Side-chain requirements for a minibinder against histone acetyltransferase HPA2

A helical surface of histone acetyltransferase HPA2 from Bacillota poses a mixed chemical problem. Aliphatic side chains and a proline lie among amides and charged groups, and a binder must somehow repay the cost of displacing water from whichever polar atoms it covers. Here a 91-residue minibinder is varied against this site, and each variant is compared with the best design so far. All structures and outcomes are computed predictions, with no measured affinities behind them.

Target sequence: MNYQIIKISEQPNWILKAALWFSKKWKIKKEEYQKSMLDSVNSPIPEWYILLDSNQTILAGAGVIENDFHPYHEFCPNLCALYVQKKYRNQKLATHLIQFIIKDMQQKGIKQLFLLTNHTSFYEKLNWKYITTIEDNEKQSMRVYQYILN

Starting binder: MEEFKKNVIETIKVEVEVEGLKVGEIFILKKNNQWLLLAVELIDKKGKKYTLVFVRDLESKEWQSFPLDEMKGRDEKKIAKTIIKAFEKNQ

Structure prediction before any mutation:
């Protein structure tokens, strides 16, 4: 399967379509995604990623932001909003997207990444280290994983 | 608006008044062969400032506008169209 990963900071013409796509997948207003994506044009963080097929259809997406709605400022920055379209979930698109993001963050000089998740094994298989379990700002119990970048 | 002013590469002088807001300048923040990024500061009669950001896709020729401040009771589409028209007239 042929796919392309783009960075919104390099392709801001995609902001409207990407923000709407993320908004439909998550319960956050598209305007919040739009503002964060605009910030990406002039800053290494935040950054947003979409994975496209050959027809320019968004198959997956994710972002890196300073804080994914939790009270622990030491867990920064955060990989967030990872979503893969249901019919493509057995094609390792999440793995490819995460690997791309890690490489991009290394190139930007970022030293570590954190994420919050309910998953227990997926990120460990991708060499993320479990750190702790916390309560996020919505009172949900979330596992914190860390990835160290060189 | 202050963060955007760090990245201004070109300033276009305009005289625009729309929906009680004045615009004197359009700032080009980034441009390449594929897209343009613009920012404007709109000022009302009381001196309150609003930021509006634009992206133009140079291939499709489509514009996107992003108000960063609420423009209570104003026609945002009319504001955006008026500013775009002023920008294009100065090209």
């Amino acid at each position: 399967m042929n796919y392309q990963i783009i960075k919104i900071s390099e392709q801001p013409n995609w902001i409207l379509k990407a923000a709407l796509w993320f908004s439909k997948k998550w319960k956050i207003k598209k305007e919040e995604y739009q503002k964060s994506m605009l910030d990406s044009v002039n800053s290494p963080i935040p950054e947003w990623y979409i994975l496209l097929d050959s027809n320019q259809t968004i198959l997956a997406g994710a972002g890196v932001i300073e804080n994914d709605f939790h009270p622990y400022h030491e867990f920064c920055p955060n990989l967030c909003a990872l979503y893969v379209q249901k019919k493509y979930r057995n094609q390792k698109l999440a793995t490819h997207l995460i690997q791309f993001i890690i490489k991009d963050m290394q190139q930007k000089g970022i030293k570590q990444l954190f994420l919050l998740t309910n998953h227990t094994s997926f990120y460990e298989k991708l060499n993320w280290k479990y750190i702790t379990t916390i309560e996020d700002n919505e009172k949900q119990s979330m596992r914190v994983y860390q990835y160290i970048l060189n | 608006m202050e963060e955007f002013k760090k990245n201004v590469i070109e300033t276009i002088k305009v005289e625009v008044e729309v929906e009680g807001l004045k615009v004197g300048e359009i700032f080009i923040l980034k441009k390449n062969n594929q897209w343009l990024l613009l920012a404007v500061e709109l000022i009302d009669k009381k001196g309150k400032k609003y930021t509006l950001v634009f992206v133009r896709d140079l291939e499709s020729k489509e514009w996107q506008s992003f108000p960063l401040d609420e423009m209570k009771g104003r026609d945002e589409k009319k504001i955006a169209k008026t500013i775009i028209k002023a920008f294009e007239k100065n090209q």

The starting binder mainly presents its strands to the site. Its Trp35 and Val55 rest against target Pro12, Leu37 against Val41, and Val53 against Leu38, while its Phe66 spans Ile15, Leu16, Gln34 and Leu38. Binder Asn7, Lys30, Trp35, Asp57 and Gln64 supply hydrogen bonds. All swaps below are in the binder.

The first swap, p.Leu37Glu, is predicted to be severely damaging. Leucine covers target Val41, whereas the glutamate variant cannot be placed reliably on the target. A likely reason is the cost of burying a carboxylate against a nonpolar side chain.

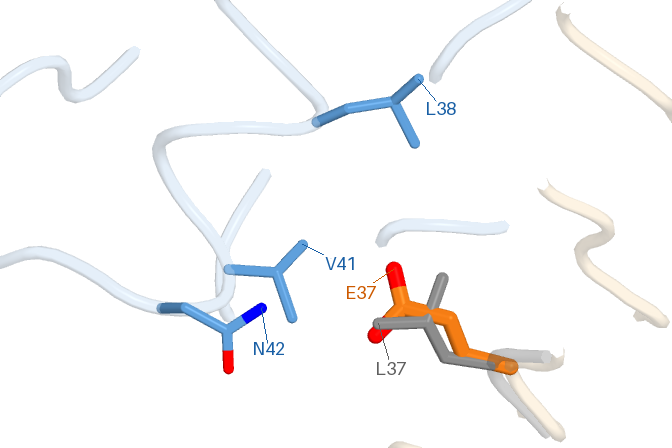
The p.Leu37Glu variant is laid onto the earlier pose near target Leu38, Val41 and Asn42, with the old side chain gray, the new one orange and target residues blue. Each close-up shows one of several predicted models, with close polar atoms joined by dashes; the discussion ignores those that don't recur across predictions.

The swap p.Asn7Thr is predicted to be tolerated, with no clear gain or loss. Asparagine lies against target Asn42 and hydrogen-bonds to it, while threonine only grazes it. That bond appears dispensable, but the starting design is retained.

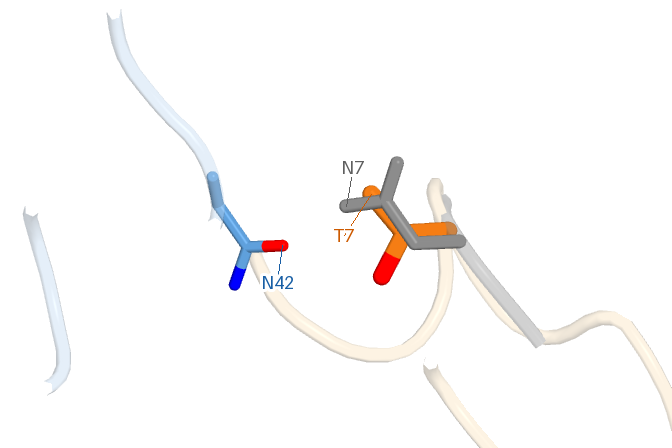
The swap p.Asn7Thr is shown with target Asn42.

Together, p.Val55Gly and p.Asp57Glu are predicted to be strongly damaging. The original residues meet target Pro12 and Asn13, respectively, and no dependable binding arrangement emerges without them. Glycine removes nonpolar surface and may loosen the strand, while glutamate may overreach the hydrogen bond to Asn13; their effects cannot be separated.

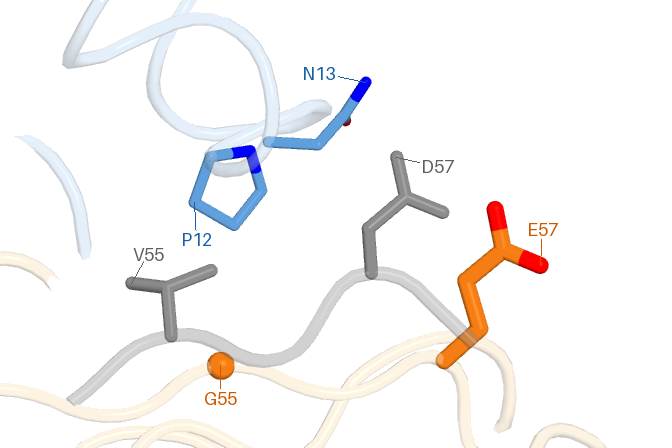
Target Pro12 and Asn13 appear beside p.Val55Gly and p.Asp57Glu.

At the same positions, the pairing of p.Val55Met with p.Asp57Asn is predicted to be damaging. Methionine reaches target Pro12 and Asn13, but asparagine fails to keep the aspartate's hydrogen bond. Binder Gln64 also loses its bond to the target Leu16 backbone, and binder Phe66 leaves target Leu38, suggesting a disturbance that spreads to the neighbouring strand.

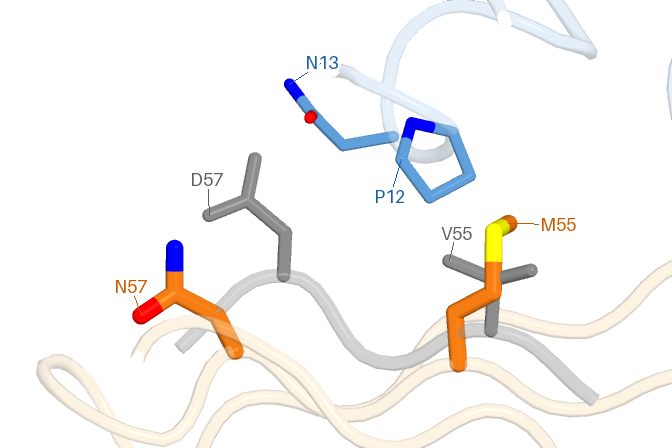
The swaps p.Val55Met and p.Asp57Asn are drawn with target Pro12 and Asn13.

Shortening an amide side chain through p.Gln64Asn is predicted to be advantageous. Glutamine bonds to the backbone of target Asn13 and Leu16, whereas asparagine merely brushes Asn13. Target Leu38 exchanges binder Phe66 for binder Leu68 as a partner, and binder Asp57 no longer nestles against target Asn13. These changes, mostly losses, do not readily explain the gain. The swap is carried forward.

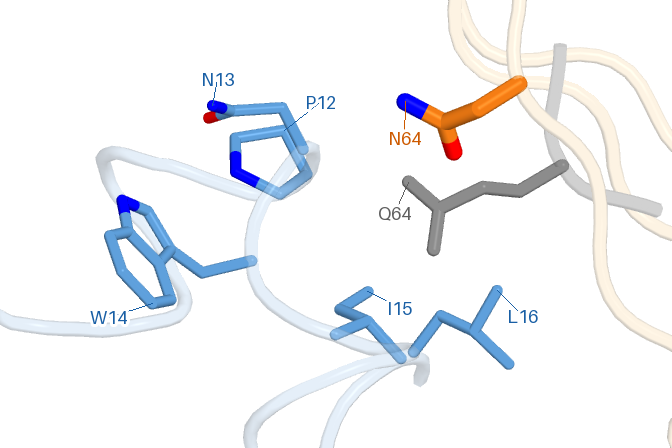
The swap p.Gln64Asn is shown with target Pro12, Asn13, Trp14, Ile15 and Leu16.

On this background, p.Val8Ile is predicted to be advantageous. Neither side chain at this loop position touches the target consistently, although binder Glu3 now meets target Asp39. The extra carbon may act indirectly by adjusting the adjacent first helix. This variant becomes the best design so far.

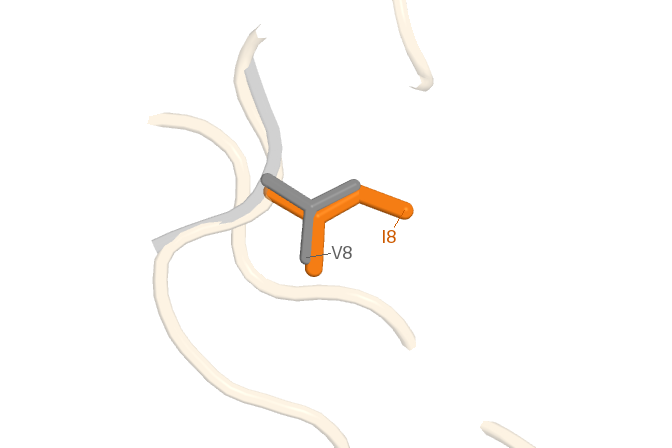
The swap p.Val8Ile is shown with no target residue near enough to draw.

The variant carrying p.Phe66Thr is predicted to suffer a severely damaging change. By this stage the phenylalanine lies against target Ile15 and Gln34, and threonine yields no trustworthy placement. A small, polar side chain probably cannot replace the ring's broad surface.

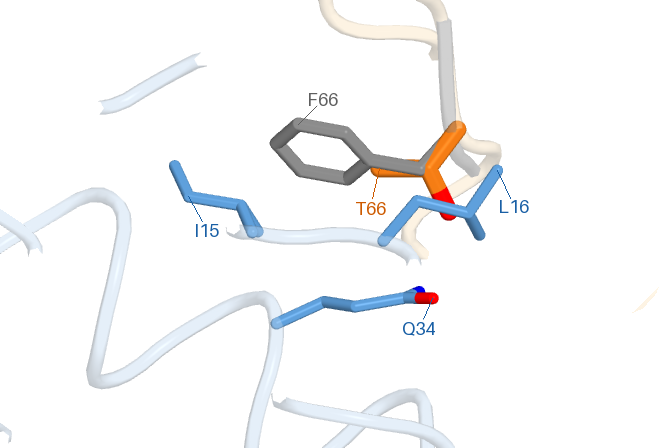
The p.Phe66Thr variant is laid onto the earlier pose beside target Ile15, Leu16 and Gln34.

One residue along, p.Pro67Ala is predicted to be highly damaging. The proline's backbone hydrogen bond to target Gln34 gives way to glancing contact with Glu31 and Gln34. The binder shifts, and its Glu3, Asn7 and Leu37 lose their packing with target Asp39, Asn42 and Pro12, respectively. Proline's rigidity plausibly helps set the binding orientation.

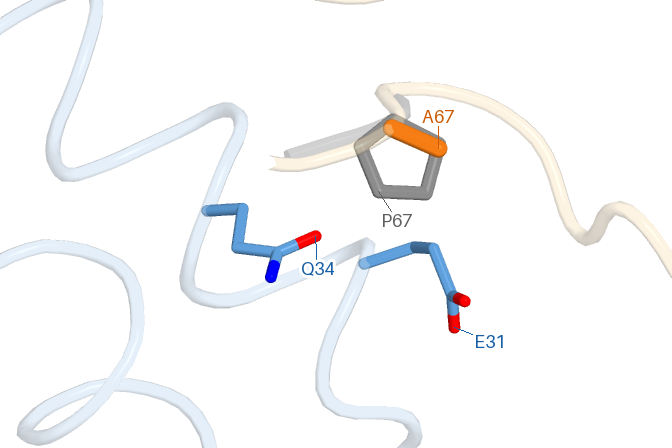
Target Glu31 and Gln34 accompany p.Pro67Ala.

Combining p.Leu37Arg with p.Phe66Met is predicted to be severely damaging. The leucine covers target Pro12 and Val41 and the phenylalanine covers Ile15 and Gln34, but the variant finds no convincing position. Charge on a nonpolar patch, loss of the rigid ring, or both could be responsible.

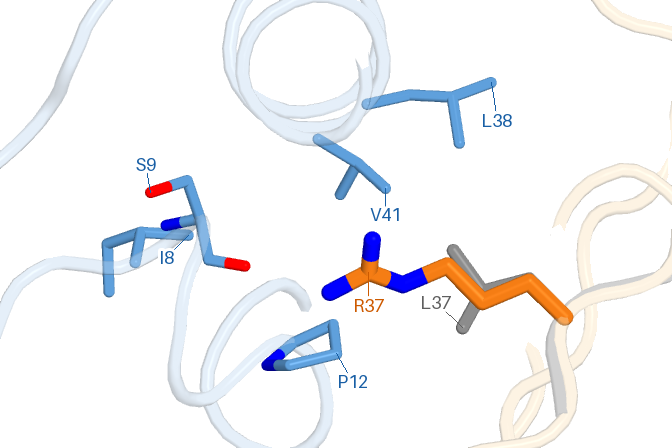
The swap p.Leu37Arg is laid onto the earlier pose near target Ile8, Ser9, Pro12, Leu38 and Val41.

For p.Phe66Ala, the predicted effect is strongly damaging. The ring that meets target Ile15 and Gln34 is gone, and the complex becomes uncertain. Since alanine adds no polar group, lost bulk is the simplest explanation common to this variant and the threonine one.

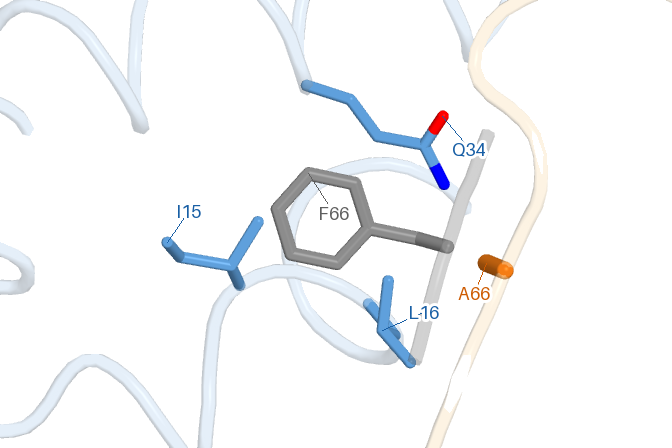
The swap p.Phe66Ala is drawn with target Ile15, Leu16 and Gln34.

Two aliphatic swaps, p.Leu29Val and p.Leu37Ile, are jointly predicted to be advantageous. Binder residue 29 trades contact with target Leu38 for a hydrogen bond from its own backbone to Asn42, while isoleucine preserves coverage of target Pro12 and Val41. Binder Lys30 loses its packing against target Val41, and binder Pro67 its bond to target Gln34. Both new residues are beta-branched, which may suit their strands, but neither can be credited alone. Both enter the best design so far.

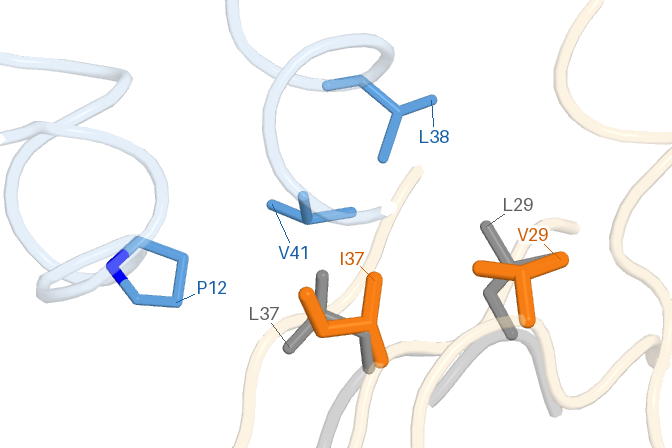
Target Pro12, Leu38 and Val41 appear with p.Leu29Val and p.Leu37Ile.

Introducing p.Asn7Leu alongside p.Val55Ile is predicted to be damaging. Leucine gives up the contact with target Asn42, while isoleucine stays on target Pro12. Binder Lys30 and Pro67 recover their lost contacts, but binder Glu3 leaves target Asp39, and binder Trp35 loses its bond to the target Glu10 backbone and its contact with Gln11. Extra bulk near Pro12 might displace the tryptophan, though either swap could contribute.

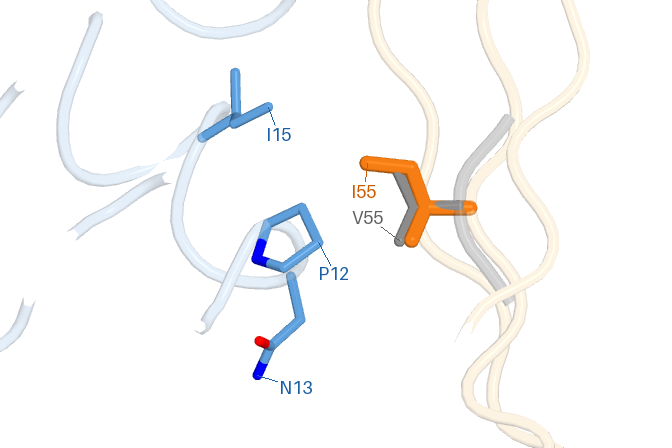
The swap p.Val55Ile is shown beside target Pro12, Asn13 and Ile15.

In a binder loop, p.Leu68Gln with p.Asp69Ser is predicted to be highly damaging. Leucine's packing against target Gln34 and Lys35 is replaced by a bond from the glutamine backbone to Lys35, and serine loses the aspartate's faint contact with target Glu31 and Lys35. Binder Lys30 and Phe66 gain packing, but the Glu3 contact and Val29 hydrogen bond disappear. Losing nonpolar cover and a negative charge near the target lysine may both matter.

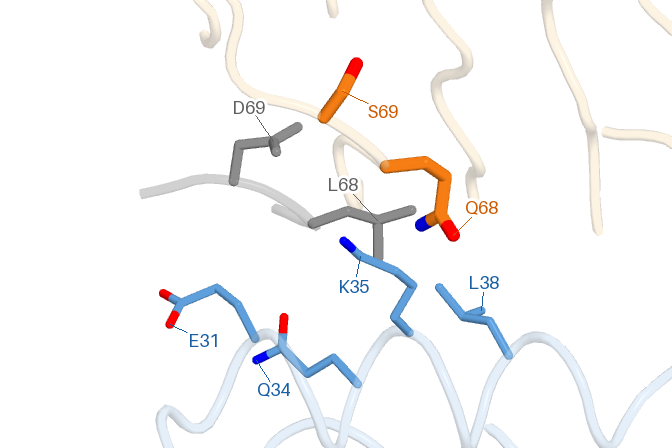
The swaps p.Leu68Gln and p.Asp69Ser are drawn with target Glu31, Gln34, Lys35 and Leu38.

A charge reversal, p.Glu2Lys, is predicted to be tolerated and essentially neutral. Neither residue engages the target steadily, which probably explains the indifference. Although binder Pro67 regains its bond to target Gln34, the swap is not kept.

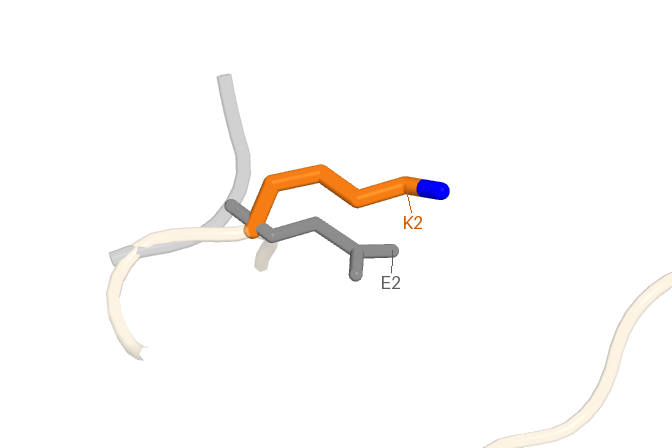
The swap p.Glu2Lys appears with no target residue within drawing range.

In the first helix, p.Phe4Asn is predicted to be strongly damaging. Phenylalanine only skims target Leu38, and asparagine makes no lasting contact. Binder Lys31 gains a bond to the target Val41 backbone, but binder Glu3 loses target Asp39, and binder Asn7 and Val29 lose their contacts with target Asn42. The ring may therefore serve mainly to position its own helix.

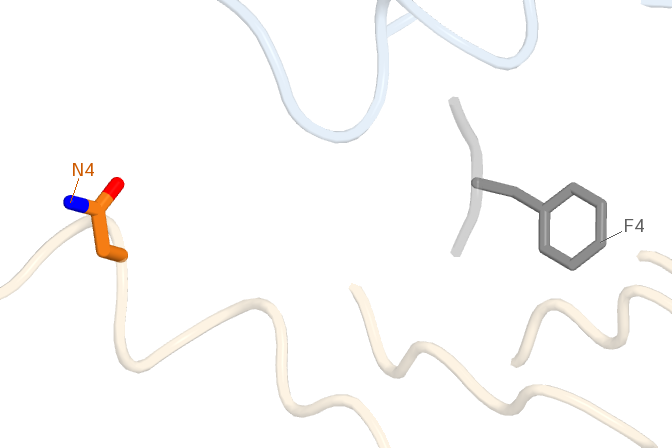
For p.Phe4Asn, the old binder is laid onto the new pose, with no target residue close enough to draw.

The best design overall carries p.Val8Ile, p.Leu29Val, p.Leu37Ile and p.Gln64Asn. Together these are predicted to be highly advantageous relative to the start, and the interface is modelled with confidence.

Final binder: MEEFKKNIIETIKVEVEVEGLKVGEIFIVKKNNQWLILAVELIDKKGKKYTLVFVRDLESKEWNSFPLDEMKGRDEKKIAKTIIKAFEKNQ

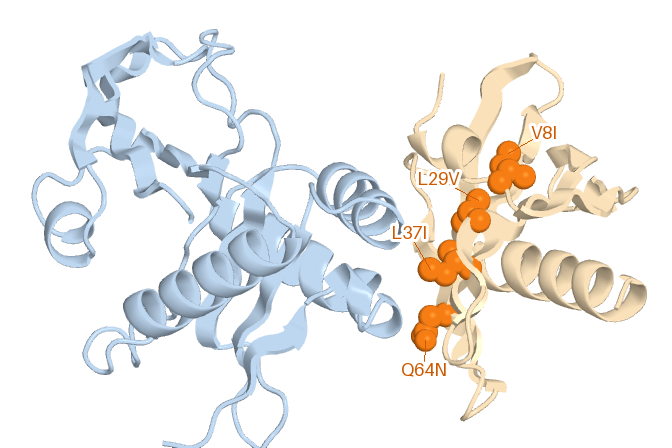
The final complex shows the target in pale blue and the binder in pale orange, with side chains that differ from the start as orange spheres.

The predictions favor a binder that covers target Pro12, Ile15, Leu38 and Val41 with nonpolar side chains. Binder Trp35, Ile37, Val53, Val55 and Phe66 carry this surface, with a branched aliphatic residue favored at 37 and a large ring at 66. Valine at 55 and leucine at 68, the latter against target Gln34 and Lys35, are preferred on the evidence of paired swaps only. Hydrogen bonds join binder Trp35 and Lys30 to the target backbone, and the Val29 backbone to target Asn42, yet the preference for Asn64 suggests that more bonds are not always better. The predictions also favor binder Phe4, Ile8 and Pro67, probably as structural supports. They argue against charge at 37, small side chains at 66, and treating a residue as expendable simply because it makes little contact with the target.